Researcher: The target is the bacterial addiction module antidote protein of the HigA family: MKEIRISTHPGVILKEEFIVPLGITQAQLSKDLDVGIKTLSELYNEKRGITPLMALKLSEYFGTTPQFWLNLQNAYDLYKTYQKEKEALSKIAHKVA

The starting minibinder is: DEELTPKERELLDEFIERAESGKSNGLIFLAKQNPSSRSVRRMLRYFERNYRDRPNYERIRRLLEILAAGMPDEDDEEEQ

Predicted complex (target, then binder):
Amino acid sequence: MKEIRISTHPGVILKEEFIVPLGITQAQLSKDLDVGIKTLSELYNEKRGITPLMALKLSEYFGTTPQFWLNLQNAYDLYKTYQKEKEALSKIAHKVA
Amino acid sequence: DEELTPKERELLDEFIERAESGKSNGLIFLAKQNPSSRSVRRMLRYFERNYRDRPNYERIRRLLEILAAGMPDEDDEEEQ
Repeated sequence: MKEIRISTHPGVILKEEFIVPLGITQAQLSKDLDVGIKTLSELYNEKRGITPLMALKLSEYFGTTPQFWLNLQNAYDLYKTYQKEKEALSKIAHKVA
Repeated sequence: DEELTPKERELLDEFIERAESGKSNGLIFLAKQNPSSRSVRRMLRYFERNYRDRPNYERIRRLLEILAAGMPDEDDEEEQ
């Protein structure tokens, strides 16, 4: 349950903790990553998740690992899904010891 | 409430310095050191107890939470 508590979308983390502090414009990021402006806008507005390709591009650009971005996406997805499906999930019995 | 290892204290101190400088991103620095999620959570708890008076407290605390979520939960980070 520890990682399930992250409720911040990874696109918002990218914008607020990487892009804005480094002074990178959306146009510059679009050019540097070879990604559409619309794709970045949707990512920043929580309408699109970080794909493996995007995680690879971000890791090359910032020097992190792709796993960093994918873990943040997974934590967000688990949080949102758990909040939505909590009752149904509680009905599933543990099959393995 | 636990003591940090000497390595964890060193990493936390550098992280805080970078996060406060405005010229480097402490999150990028610490993520590149590849600490375990467990180690980052220890640093977070230590920070919450010992640094509440810092002007940037809530921002730095949030960065440590984000980092803990992004790092792998490995038990044997130092075996090599």

Modeller: All structures and binding effects here are computed, not measured.

Researcher: Is a binder with I to W at position 66 and G to W at position 70 predicted to bind more strongly?

Modeller: No, far more weakly than the start, which remains our reference. In the binder's fourth helix, I66 rests against target I13 and L72, while the G70 backbone hydrogen-bonds to target N71. The variant has no reliable pose, suggesting that two bulky rings cannot fit where the helix lies so close.

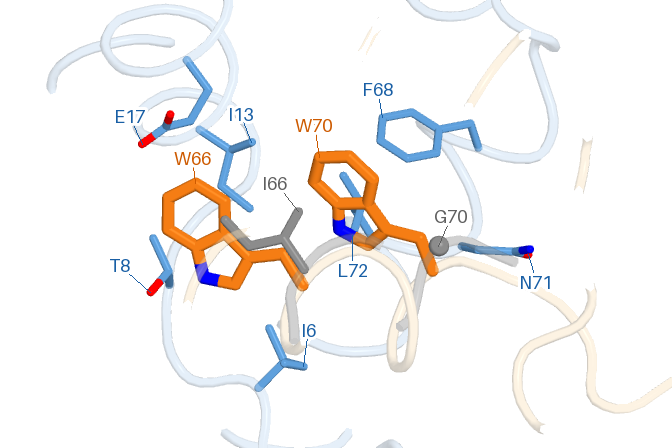
I to W at position 66 and G to W at position 70, overlaid on the earlier pose near target I13, N71 and L72, with old side chains gray, new ones orange and target residues blue. Each close-up shows one of several predicted models, with close polar atoms joined by dashes; the description keeps to bonds found in a majority of the models.

Researcher: Which direction does binding move with R to Y at position 41 and R to N at position 62?

Modeller: Predicted binding stays about flat, and neither mutation is kept. Binder position 41 has no lasting contact either way, and N62 gives up only a glancing touch on target T8, so little changes at the interface.

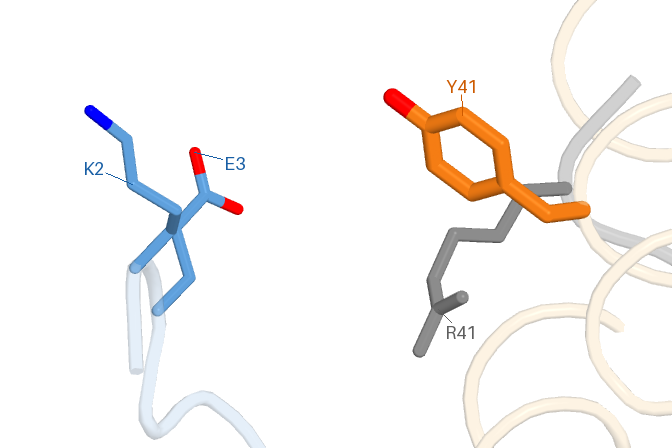
R to Y at position 41, with target K2 and E3.

Researcher: Do K to A at position 32, R to H at 59 and G to N at 70 reduce affinity?

Modeller: Yes, predicted affinity falls sharply. In the reference, K32 lies against target G63, R59 forms a salt bridge with target E17, and G70 bonds to target N71. The variant cannot be placed with confidence. Crowding where glycine sat is plausible, but any of the three could contribute.

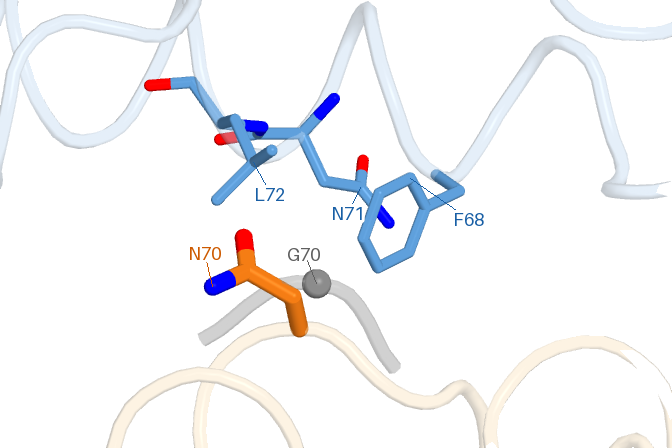
G to N at position 70, with target F68, N71 and L72.

Researcher: Is binding predicted to strengthen with L to K at position 63 and M to D at 71?

Modeller: No, it appears to weaken, and the pose becomes uncertain. Binder L63 originally leans on target E17, and M71 on target F68. Lysine might pair with that glutamate, but charged aspartate is probably a poor substitute for methionine beside an aromatic ring.

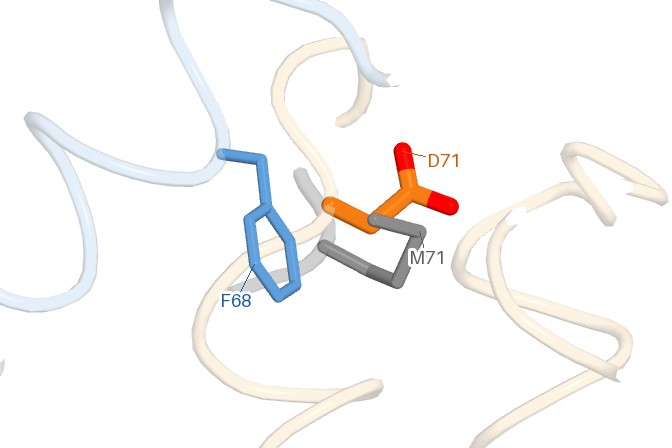
M to D at position 71, with target F68.

Researcher: Which way does binding go with R to Y at position 59 and M to F at 71?

Modeller: It holds about level in the prediction, so the reference stands. Y59 replaces the salt bridge to target E17 with a hydrogen bond, and F71 keeps a nonpolar contact with target F68. Both seem to cover the old roles.

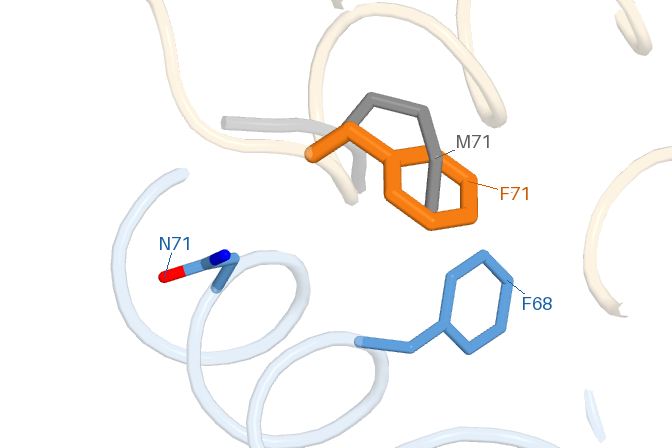
M to F at position 71, with target F68 and N71.

Researcher: Do N to F at position 25 and L to N at 63 lower affinity?

Modeller: No, computed affinity is much the same, and neither is adopted. F25 trades a hydrogen bond to the backbone of target E17 for packing against target L22. N63 makes the opposite trade, from packing to hydrogen bonding with target E17. The effects may be small or may cancel.

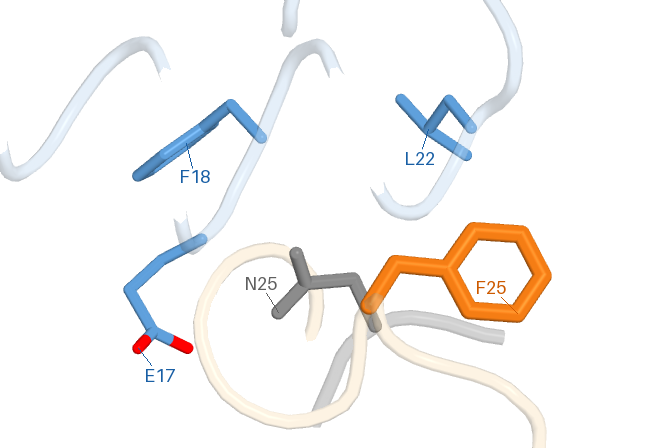
N to F at position 25, with target E17, F18 and L22.

Researcher: Is the variant with R to Y at position 62 and P to E at 72 predicted to bind more strongly?

Modeller: Yes, far more strongly, and it becomes the reference. Both old residues only graze the target. Now Y62 hydrogen-bonds to target T8, while E72, in the loop after the fourth helix, lies along target Q67 and hydrogen-bonds to target N71. Both seem to reach polar partners better, though this round cannot divide the credit.

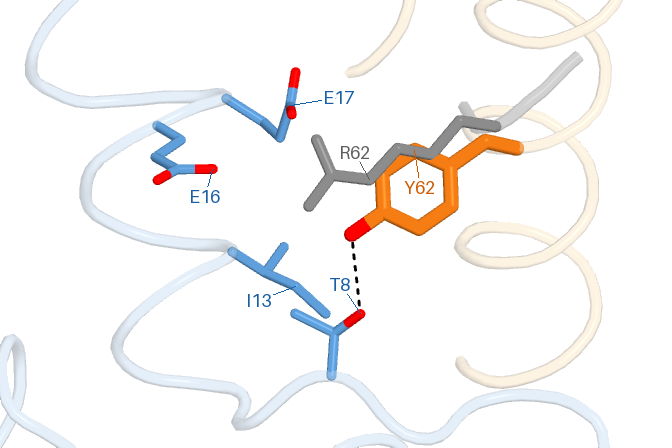
R to Y at position 62, with target T8, I13, E16 and E17.

Researcher: Where does binding move with E to K at position 48 and L to I at 63?

Modeller: Downward, by prediction. Binder position 48 loses its faint contact with target R5, which lysine may repel. Isoleucine branches nearer the backbone than leucine and hardly reaches target E17. Binder E72 also leaves target Q67, and its bond to target N71 switches to a backbone one.

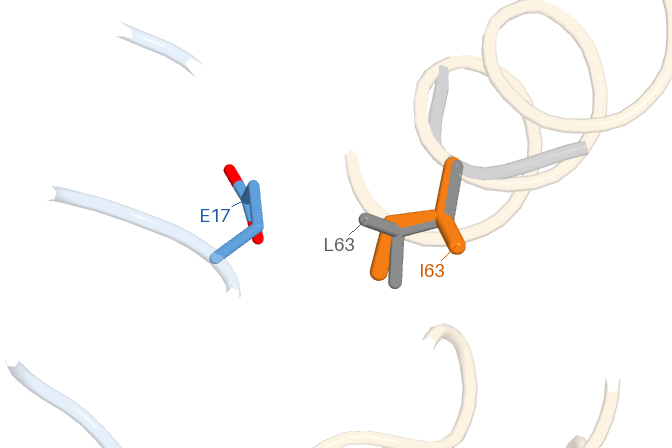
L to I at position 63, with target E17.

Researcher: Do L to K at position 27, L to I at 63 and E to N at 72 reduce affinity?

Modeller: Yes, modelled affinity drops. K27 still sits against target E17 and F18, adding a bond to the former's backbone, and binder L67 gains contact with target F68. However, I63 again only skims target E17, and the shorter N72 holds target N71 but loses target Q67. The lost packing may outweigh the gains.

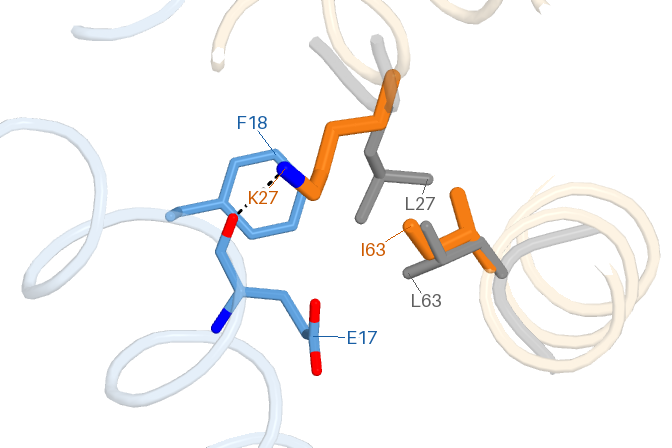
L to K at position 27 and L to I at 63, with target E17 and F18.

Researcher: Is tighter binding expected from L to W at position 67, G to D at 70 and E to Y at 72?

Modeller: No, much weaker binding is expected, with no dependable pose. Reference L67 brushes target F68, while G70 and E72 both bond to target N71. Every replacement of G70 so far accompanies a large loss, hinting at limited room, though none is tested alone.

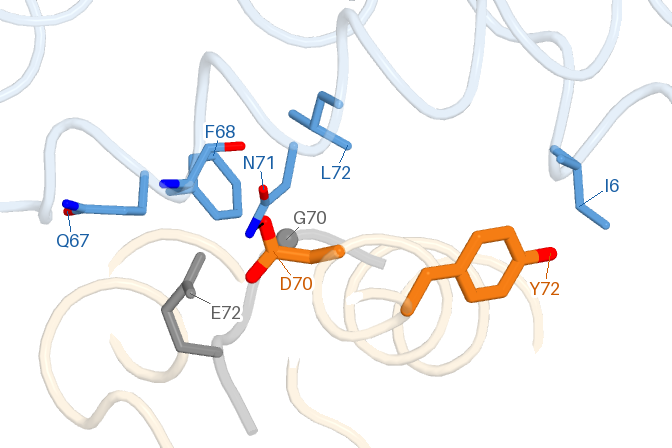
G to D at position 70 and E to Y at 72, with target Q67, F68 and N71.

Researcher: Which direction does binding take with R to W at position 61, Y to L at 62 and E to W at 65?

Modeller: Steeply downward in the prediction, and no convincing complex emerges. Removing R61 should ease repulsion from target R5, but tryptophan at 65 cannot reproduce glutamate's salt bridge to that arginine. Leucine at 62 also lacks a hydroxyl to offer target T8.

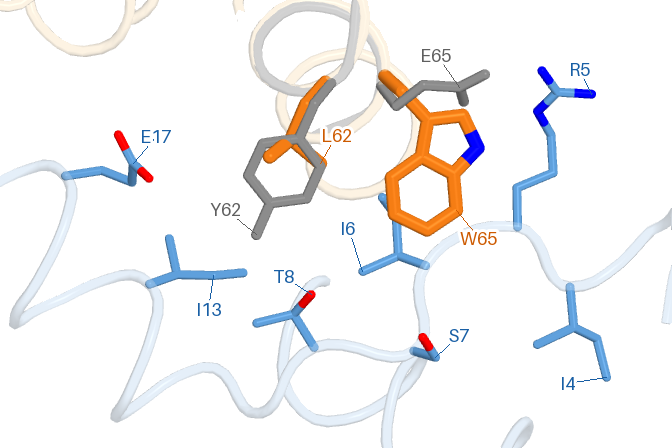
E to W at position 65 and Y to L at 62, overlaid on the earlier pose near target R5, S7 and T8.

Researcher: Do Y to Q at position 62, E to D at 65 and I to S at 66 cost affinity?

Modeller: Yes, the predicted cost is large, and the binder shifts. Q62 bonds to the backbone of target T8, and S66 to target N71. But the shorter D65 loses target R5, S66 loses target I13, and the binder's second helix gives up contacts with target E17, L22 and G63. New contacts apparently fail to repay those losses.

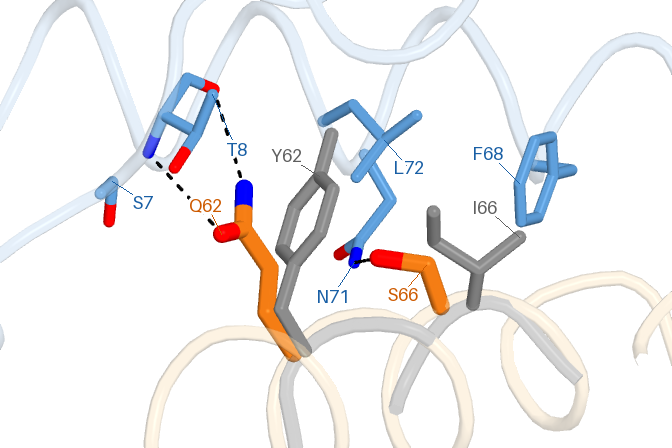
I to S at position 66 and Y to Q at 62, with the old binder overlaid on the new pose near target T8, N71 and L72.

Researcher: Are L to F at position 12 and L to V at 27 predicted to strengthen binding?

Modeller: Yes, it appears stronger, and both enter the reference. Position 12, in the binder's first helix, makes no persistent target contact, and the smaller V27 meets target E17 and F18 just as leucine does. The contacts do not explain the gain.

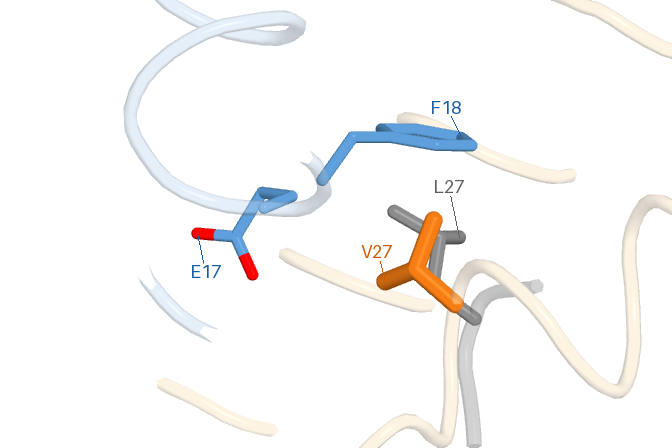
L to V at position 27, with target E17 and F18.

Researcher: How does binding move with N to L at position 25 and E to P at 72?

Modeller: It is predicted to stay roughly flat, so neither is retained. N25 has no stable contact in this reference, whereas L25 reaches target P21 and L22. Proline gives up the packing on target Q67 and the bond to target N71. A nonpolar gain may offset that loss.

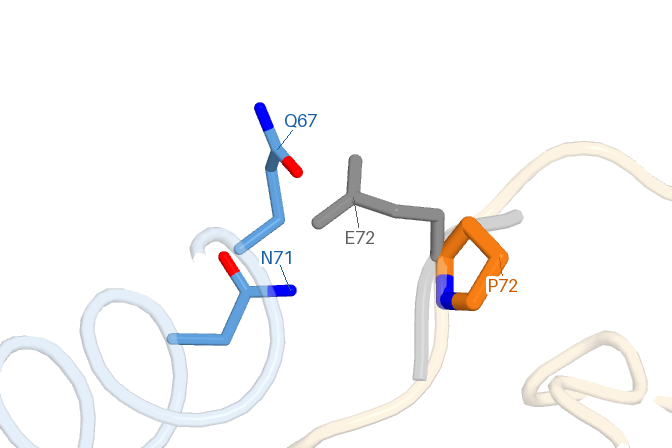
E to P at position 72, with target Q67 and N71.

Researcher: Do N to L at position 25, K to T at 32 and R to E at 59 reduce affinity?

Modeller: No, they raise predicted affinity, and all three join the reference. L25 settles against target P21, T32 keeps the contact with target G63, and E59 loses the salt bridge to target E17. That bridge seems dispensable here. Leucine's packing may help with E72 still present, but its effect is not isolated.

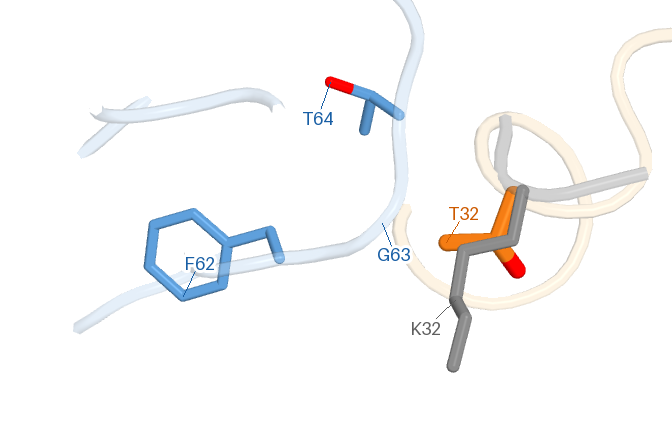
K to T at position 32, with target F62, G63 and T64.

Researcher: Is binding predicted to tighten with V to Y at position 27 and T to D at 32?

Modeller: No, it appears far weaker, with no trustworthy pose. Tyrosine may be too large for valine's place against target E17 and F18, and aspartate may bring an unpaired charge against target G63.

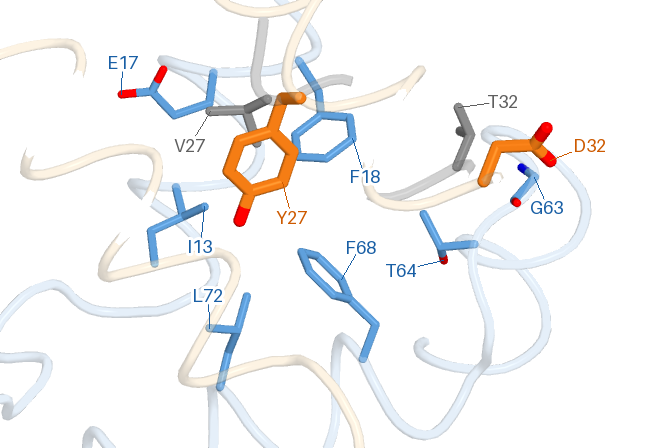
V to Y at position 27 and T to D at 32, with target E17, F18 and G63.

Researcher: Which way does binding move with L to F at position 25, Y to M at 62 and I to L at 66?

Modeller: Modelled binding moves down. F25 adds contact with target L22, but M62 loses tyrosine's hydrogen bonds, which in this reference reach the backbone of target S7 and T8 and the latter's side chain. L66 keeps target I13 but loses target L72, suggesting that shape matters even at equal size.

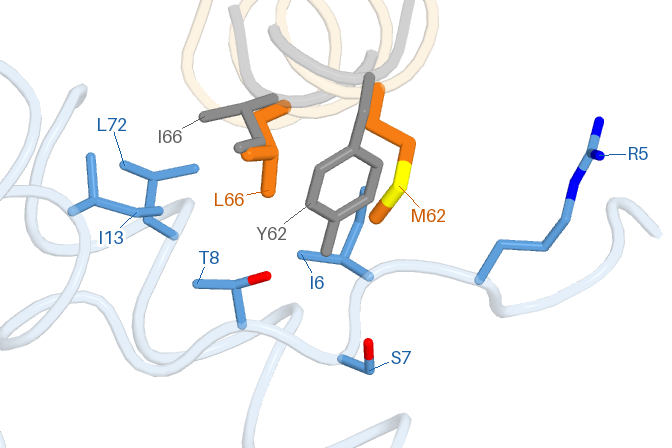
I to L at position 66 and Y to M at 62, with target S7, T8, I13 and L72.

Researcher: Do Y to D at position 62 and E to P at 72 lower affinity?

Modeller: Yes, computed affinity falls greatly. The short D62 loses hold of target S7 and T8, and P72 only grazes target N71. Since the same proline is tolerated earlier alongside L25, losing tyrosine is the likelier cause, though the backgrounds differ.

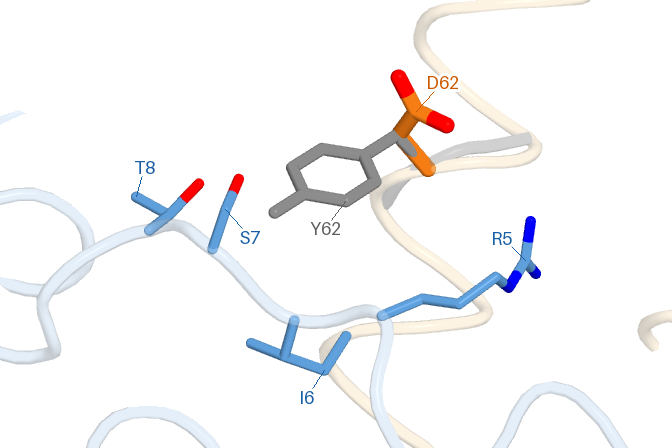
Y to D at position 62, with target R5, I6, S7 and T8.

Researcher: Which design is best overall?

Modeller: The one carrying F12, L25, V27, T32, E59, Y62 and E72. It has a confidently modelled interface and is predicted to bind far better than the start: DEELTPKERELFDEFIERAESGKSLGVIFLATQNPSSRSVRRMLRYFERNYRDRPNYEEIRYLLEILAAGMEDEDDEEEQ

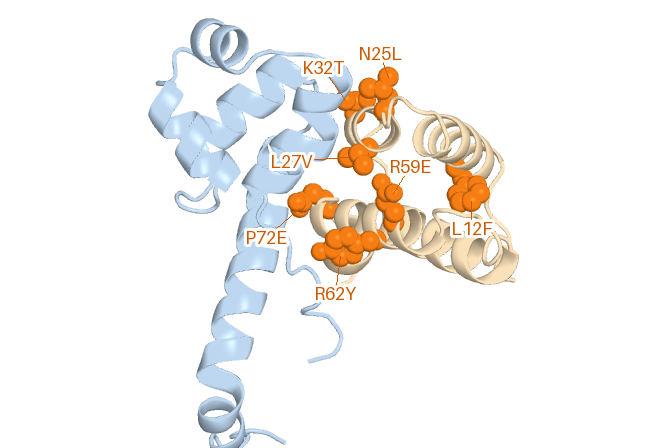
The final complex, with the target pale blue, the binder pale orange and side chains that differ from the start as orange spheres.

Researcher: What does this target want from a binder?

Modeller: The predictions favor two helices combining close nonpolar packing with hydrogen bonds. On the fourth helix, that means tyrosine at 62 for target S7 and T8, leucine at 63 for target E17, isoleucine at 66 for target I13 and L72, and glycine at 70 beside target N71. Binder A69 rests on target I6. In the following loop, methionine or phenylalanine at 71 covers target F68, and glutamate at 72 reaches target Q67 and N71.

On the second helix, they favor modest nonpolar residues: L25, V27 and I28 across target F18, P21 and L22, and A31 on target F68, with neutral T32 beside target G63.

They disfavor bulky rings at binder positions 27 and 66, aspartate at 32 or 71, isoleucine at 63, and giving up Y62, E65 or G70. Each warning is an inference from mutations made in combination.